# Shaping a minibinder for Hfq

The binder covers a patch of β-sheet on Hfq, an RNA-binding protein from Pseudomonadota, along with neighbouring loops and a short helix. This surface mixes backbone hydrogen-bonding groups with polar, aliphatic and aromatic side chains.

Target sequence: MAAERTQNLQDTFLNHVRKSKTPLTIFLVNGVKLQGVVTWFDNFCVLLRRDGHSQLVYKHAISTIMPGHPVQLFDPTDEVASEKA

Starting binder, 92 residues: GPPPPYVTIIGPIKSKKAKEYLEKQGFKIIPPAPGYEEDGDDDYINVFVKLPLSKLKKLSKKELKEIGEAVGFPSPKHFLNAVEKLLKYANQ

A model of the two together, with the target as the first chain:
């Protein structure tokens, strides 16, 4: 239940930033930072692209993913309309 | 001119033997940050594996499976599929 819901939110986030080409900073567990745009992902990996370089990053190596600017995963218009209703 | 294309694979390497194999093939292994190499699993190291794209394209299926075993998760078969995606998007 909780793991399944966490996977769905992660997929929603990754799919959004992939579609919108949002720049990411990915913090690795070994202290390294990566920057780029997600071009593909699956349950185990994220594929990150920057300046003609492609990086296949296993999720086990990832500590944190930080978008370069705020992202909306849900339509704020829906939230406002829900409040009014 | 633009820099030559690279691919980078970032993940666990299951053993010293796998690390030595990758280094022998000419791959650059970047050691983990201090404190991560001592987490109680001597055969499990979080490292970068940097590859020129041209070298990745020349690897045989057997060699790719051996690298997938060195990464160790979830399987060599998944690693082969992930490399296929990497090559698809690196060529765009």
């Amino acid at each position: 239940m909780a793991a399944e819901r966490t996977q769905n939110l992660q997929d929603t986030f990754l799919n959004h930033v992939r579609k919108s080409k949002t720049p990411l900073t990915i913090f690795l567990v070994n202290g390294v930072k990566l920057q780029g745009v997600v071009t593909w992902f699956d349950n185990f990996c994220v594929l990150l692209r920057r300046d003609g370089h492609s990086q296949l990053v296993y999720k086990h190596a990832i500590s944190t993913i930080m978008p370069g600017h705020p992202v909306q995963l849900f339509d704020p218009t829906d939230e406002v309309a829900s409040e009014k209703a | 001119g633009p820099p030559p294309p690279y691919v980078t694979i970032i993940g666990p390497i299951k053993s010293k033997k796998a690390k030595e194999y990758l280094e022998k093939q000419g791959f650059k292994i970047i050691p983990p940050a201090p404190g991560y190499e001592e987490d109680g699993d001597d055969d499990y190291i979080n490292v970068f594996v940097k590859l020129p794209l041209s070298k990745l394209k020349k690897l045989s299926k057997k060699e790719l499976k051996e690298i997938g075993e060195a990464v160790g998760f979830p399987s060599p078969k998944h690693f082969l599929n992930a490399v296929e995606k990497l090559l698809k998007y690196a060529n765009q």

All structures and binding effects here are computed predictions, not experimental findings. Each round mutates the best design so far, and only improvements are carried forward.

## Round 1

We change F to E at position 73 and Y to L at position 89. The binder's loop residue F73 touches target F44 and H60, while Y89, in helix 4, meets target T39, W40, L47 and R49.

The binder bearing both mutations is predicted to engage Hfq less tightly than the starting design does. No reliable pose emerges, perhaps because two aromatic contacts go at once.

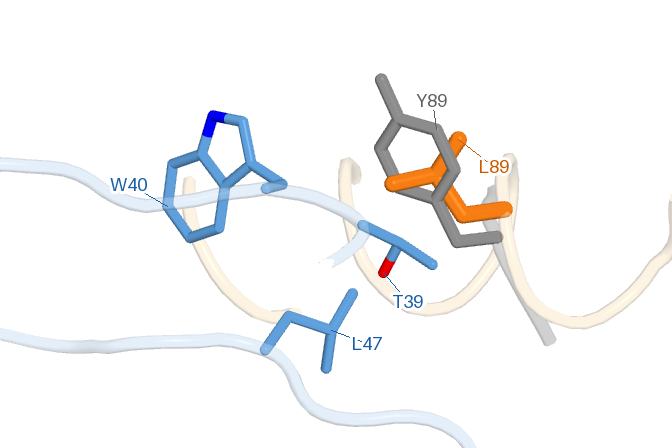
Y to L at position 89, with the old side chain gray, the new one orange, and target T39, W40 and L47 blue. Here and below, any dashes link polar atoms that lie close in one sampled model; the text goes by what most predictions agree on, which may be fewer bonds.

## Round 2

We change V to Y at position 47, a loop site without steady contact, and A to Q at position 82, which rests in helix 4 against target W40 and L56.

With these mutations, the modelled complex seems far more tightly bound, and both are kept. Q82 hydrogen-bonds to target D42 and touches C45, whereas Y47 only grazes target N30. Glutamine's longer, polar reach is the likelier contributor.

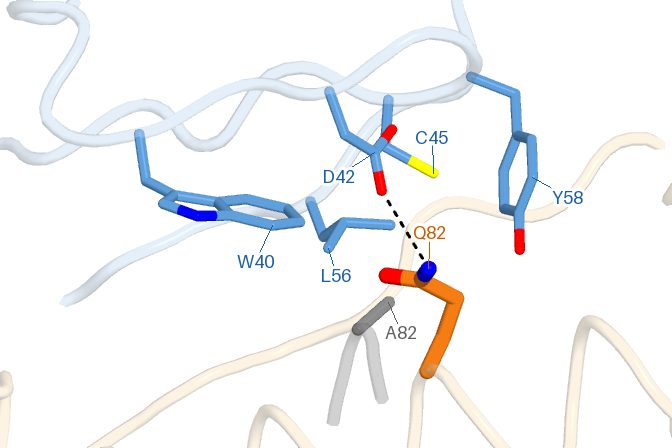
A to Q at position 82, with target W40, D42, C45, L56 and Y58.

## Round 3

Next come P to D at position 4, Q to V at position 82 and L to I at position 86. On the target, these sites touch S54, the D42/C45 pair and L56, respectively.

Should these be adopted, Hfq is expected to be held far more weakly. D4 loses contact, while V82 and I86 find hydrophobic partners. Valine cannot hydrogen-bond to target D42, which may contribute.

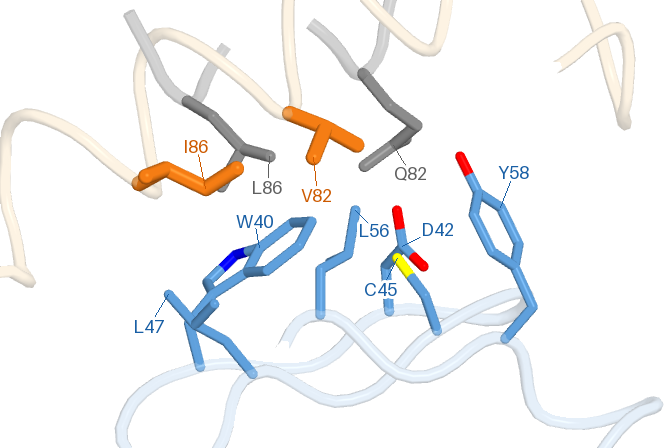
Q to V at position 82 and L to I at position 86, with target W40, D42, L47 and L56.

## Round 4

Two loop residues change: P to V at position 4 and N to V at position 46. P4 touches target S54, and N46 makes a backbone hydrogen bond to target N30.

The predicted interaction suffers greatly. The binder cannot be placed reliably, so altered loop shape is only a possible cause.

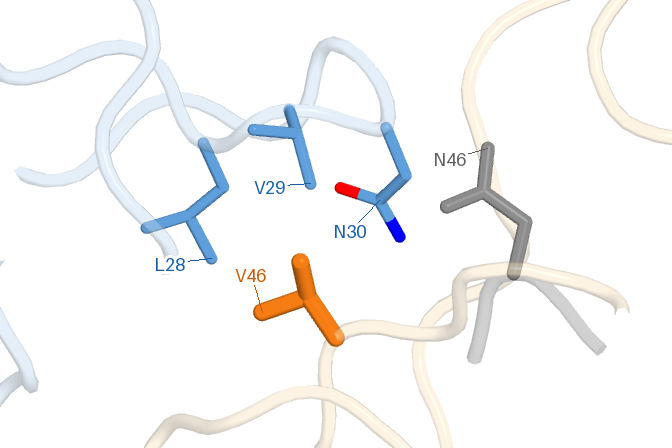
N to V at position 46, overlaid on the earlier pose beside target L28, V29 and N30.

## Round 5

We change T to L at position 8, I to M at position 30 and Y to N at position 47. T8, in strand 1, pairs with the backbone of target S54 and L56. I30 touches target V32, and Y47 grazes target N30.

This binder is predicted to engage Hfq far less tightly than the best design so far. Its placement is uncertain, and no single mutation can be blamed.

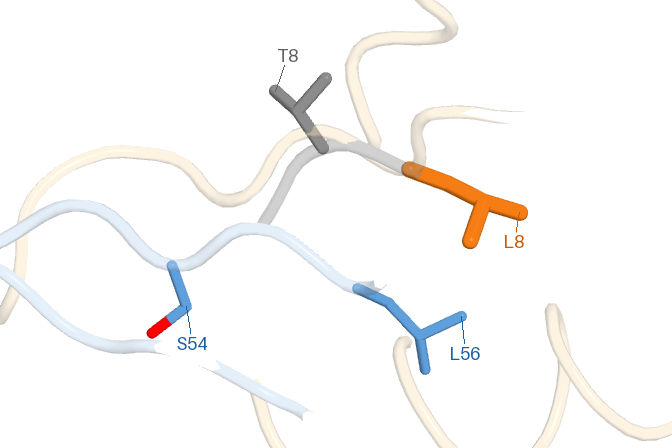
T to L at position 8, overlaid on the earlier pose beside target S54 and L56.

## Round 6

The mutations are F to V at position 73, now against target Y58, and L to R at position 86, against target L56.

With them, the modelled complex seems far more loosely bound and has no dependable pose. Arginine's charge plausibly suits this hydrophobic patch poorly, though valine may share the blame.

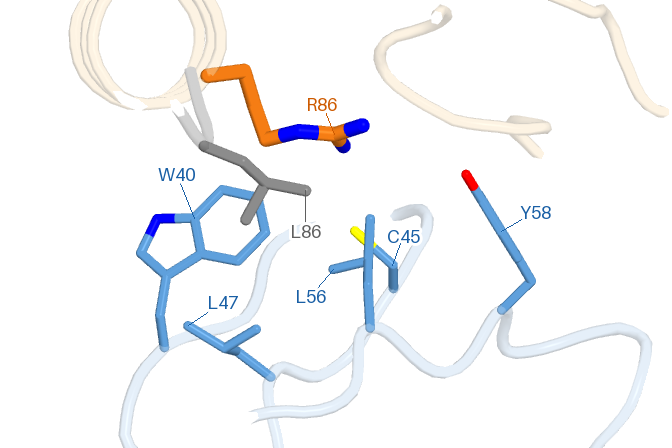
L to R at position 86, with target W40, C45, L47, L56 and Y58.

## Round 7

We change P to I at positions 5 and 74, both in loops. P5 touches target G52, and P74 lies against target F44 and Y58.

Should both be adopted, Hfq is expected to be held about equally tightly, so neither is kept. I5 skims target G52 and I74 loses steady contact, suggesting that neither proline's packing is essential.

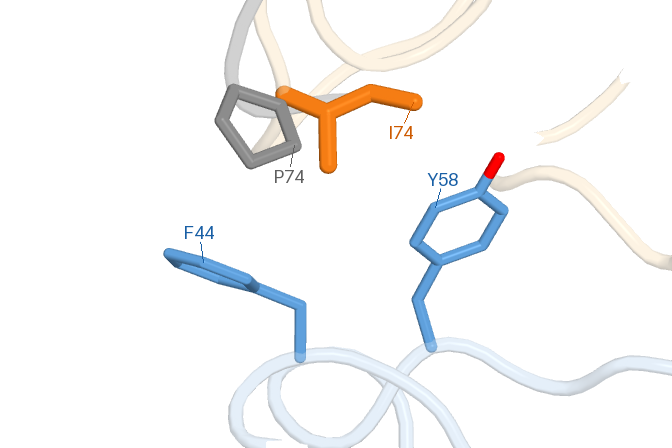
P to I at position 74, with target F44 and Y58.

## Round 8

We change N to P at position 46, beside target N30, and Q to A at position 82, beside target D42 and C45.

The computed interaction suffers badly. P46 only brushes target V29 and N30, A82 returns to target W40 and L56, and binder A33 loses its bond to target N30. As in round 3, removing the glutamine is a likely cost.

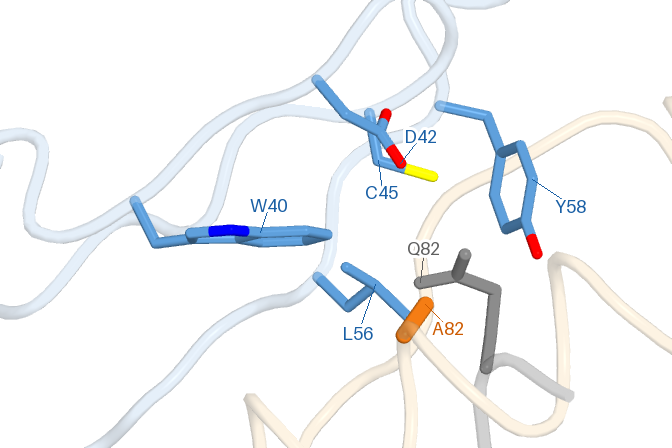
Q to A at position 82, with target W40, D42, C45, L56 and Y58.

## Round 9

We change I to R at position 10 and H to S at position 78. I10 touches target Q55 and pairs with L56. H78, in helix 4, contacts target F44 and hydrogen-bonds to Y58.

This binder is predicted to engage Hfq far less tightly, with no trustworthy pose. Arginine may disturb strand pairing by bringing charge near hydrophobic residues, but its effect is not isolated.

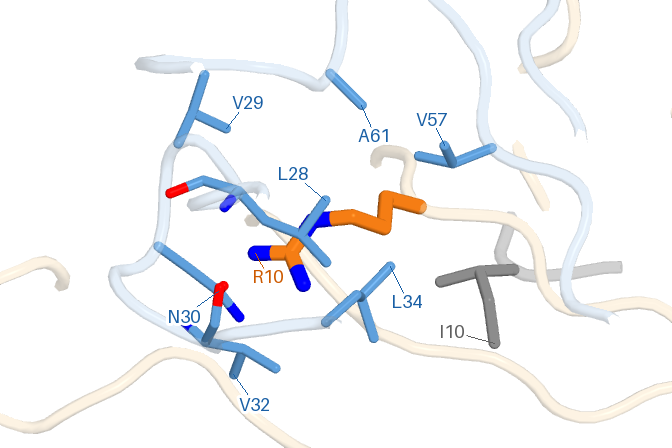
I to R at position 10, overlaid on the earlier pose near target L28, V32, L34 and V57.

## Round 10

We change Y to K at position 6, P to E at position 12 and N to P at position 46. Y6 touches target H53 and pairs with S54, P12 grazes target H60 and A61, and N46 bonds to target N30.

The modelled complex seems more tightly bound, and all three are kept. K6 adds a backbone bond to target G52, E12 hydrogen-bonds to target H60, and P46 nestles against target V29 and N30, retaining the backbone bond. Longer strand pairing and a stiffer loop may both help.

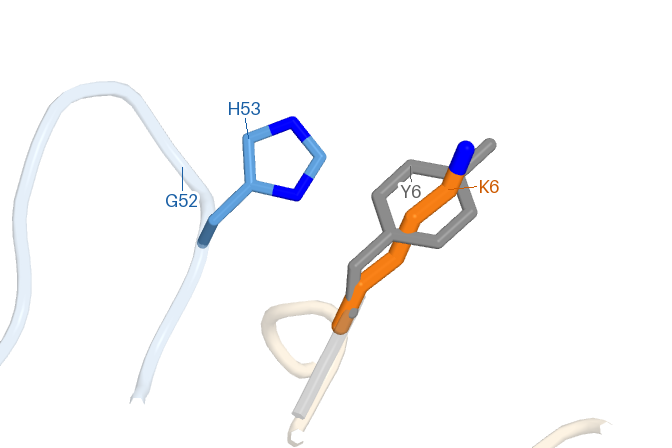
Y to K at position 6, with target G52 and H53.

## Round 11

Next are K to N at position 6 and F to L at position 48. K6 contacts target G52, H53 and S54. F48, in strand 2, covers target L28, V29, N30 and A61.

Should these be adopted, Hfq is expected to be held more weakly. N6 retains only target S54, and L48 only target L28 and N30. Shorter pairing or the smaller hydrophobic side chain could be responsible.

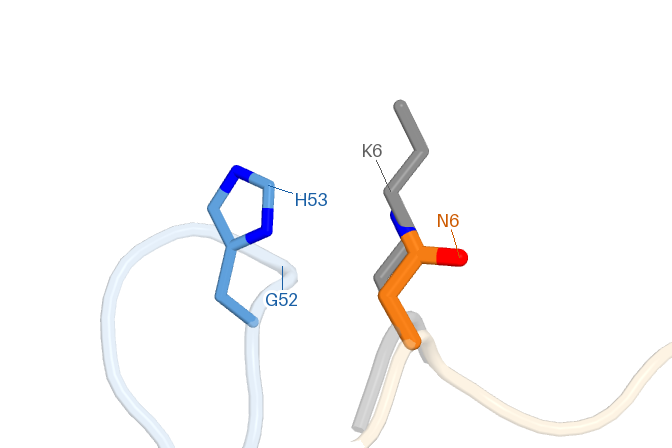
K to N at position 6, with target G52 and H53.

## Round 12

We change K to Y at position 6, F to I at position 73 and H to W at position 78. On the target, these sites touch G52 through S54, H60, and the F44/Y58 pair, respectively.

The predicted interaction suffers severely. Y6 preserves the pairing, I73 meets target Y58, and W78 meets target F44 and C45, while binder E12 loses its hydrogen bond. Tryptophan may be too bulky here.

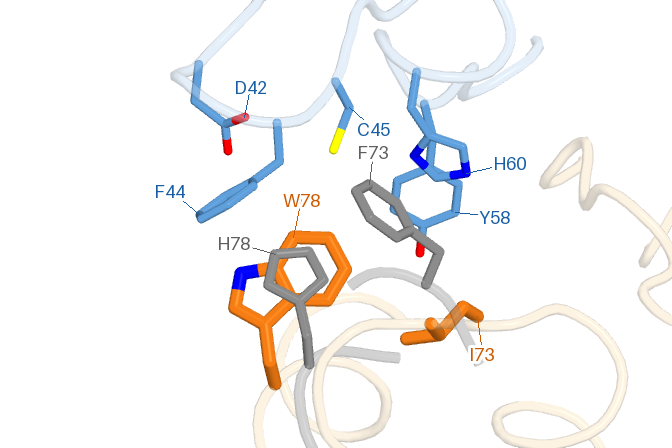
H to W at position 78 and F to I at position 73, with target F44, C45, Y58 and H60.

## Round 13

We change G to K at position 72, a loop site without steady contact, and H to N at position 78, against target F44 and Y58.

This binder is predicted to engage Hfq more tightly and becomes the best design so far. The K72 backbone bonds to target H60, which binder E12 and F73 release, and N78 only brushes its aromatic neighbours. The new bond or reduced crowding may outweigh the lost contacts.

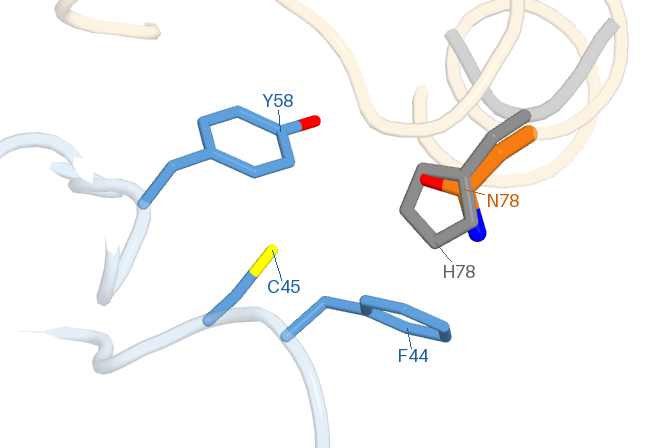
H to N at position 78, with target F44, C45 and Y58.

## Round 14

We change P to I at position 5, now against target R49, and T to E at position 8, paired with target S54 and L56.

The modelled complex seems about as tightly bound, so neither is kept. Those contacts persist, E8 hydrogen-bonds to target Q55, and binder N78 and Q82 bond to target Y58 and D42. These bonds may merely replace bonds to water.

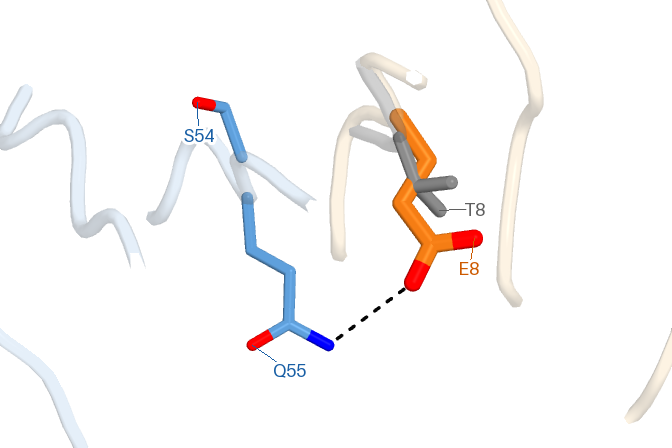
T to E at position 8, with target S54 and Q55.

## Round 15

T to E at position 8, on the paired strand, now comes with N to K at position 81, a helix 4 site without steady contact.

Should both be adopted, Hfq is expected to be held more weakly. E8 again bonds to target Q55, and K81 finds no partner. Round 14 makes lysine the suspect, but the contacts do not explain the decline.

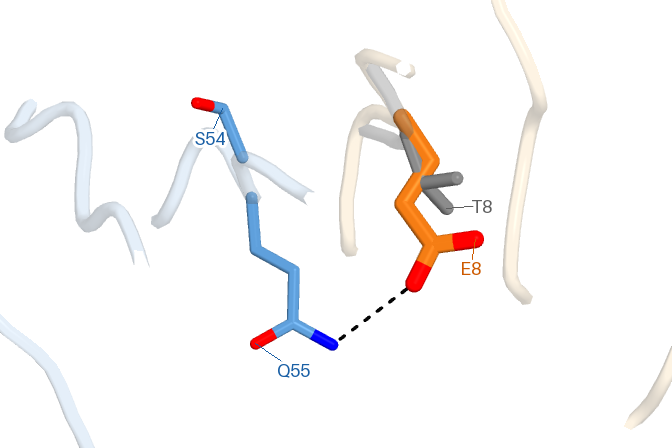
T to E at position 8, beside target S54 and Q55.

## Round 16

We combine T to E at position 8, still paired with target S54 and L56, and Y to W at position 21, off the interface in helix 1.

The predicted interaction is essentially unaffected, and neither is kept. W21 makes no steady contact, and the hydrogen bonds of round 14 return, again apparently adding little.

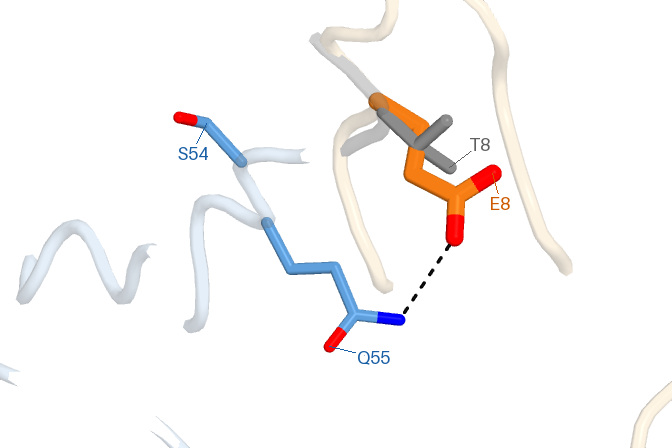
T to E at position 8, near target S54 and Q55.

## Round 17

We change P to I at position 5, against target R49, and F to A at position 73, against target Y58.

This binder is predicted to engage Hfq about as tightly as the best design so far, which stays. I5 skims target R49, G52 and S54. A73 still reaches target Y58, so the phenylalanine ring appears dispensable here.

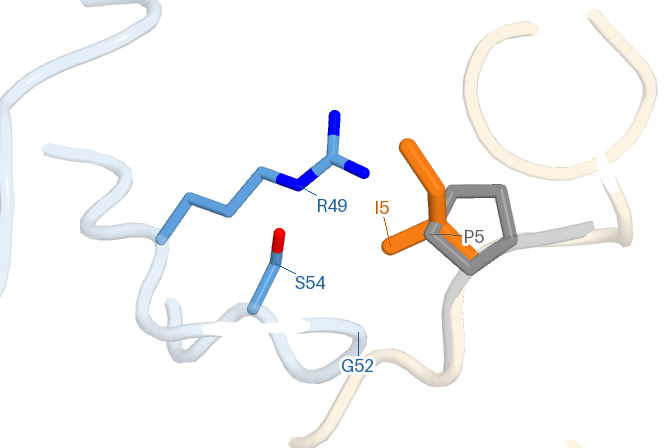
P to I at position 5, with target R49, G52 and S54.

## What Hfq wants from a binder

The best design overall comes from round 13 and is predicted to bind far more tightly than the start. It carries K6, E12, P46, Y47, K72, N78 and Q82.

Final sequence: GPPPPKVTIIGEIKSKKAKEYLEKQGFKIIPPAPGYEEDGDDDYIPYFVKLPLSKLKKLSKKELKEIGEAVKFPSPKNFLNQVEKLLKYANQ

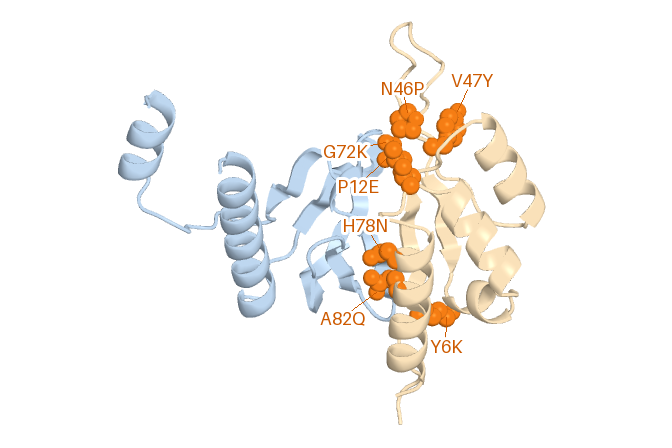
The final complex, with Hfq pale blue, the binder pale orange and side chains that differ from the start as orange spheres.

The predictions favor a binder strand whose positions 6, 8 and 10 pair with the backbone of target G52, S54 and L56. Hydrophobic side chains flank it: I9 and L86 on target L56, I10 on target Q55, and the larger F48 across target L28 to N30 and A61. Loop backbones add anchors, from A33 and P46 to target N30 and from K72 to target H60.

In helix 4, the predictions favor polar glutamine at 82, although its bond to target D42 comes and goes, and compact asparagine at 78. Positions 5, 73 and 74 tolerate some change, and extra hydrogen bonds do not guarantee a gain.

They disfavor designs with arginine at 10 or 86, alanine or valine at 82, tryptophan at 78, leucine at 48 or lysine at 81. Because every round combines mutations, each of these preferences remains an inference.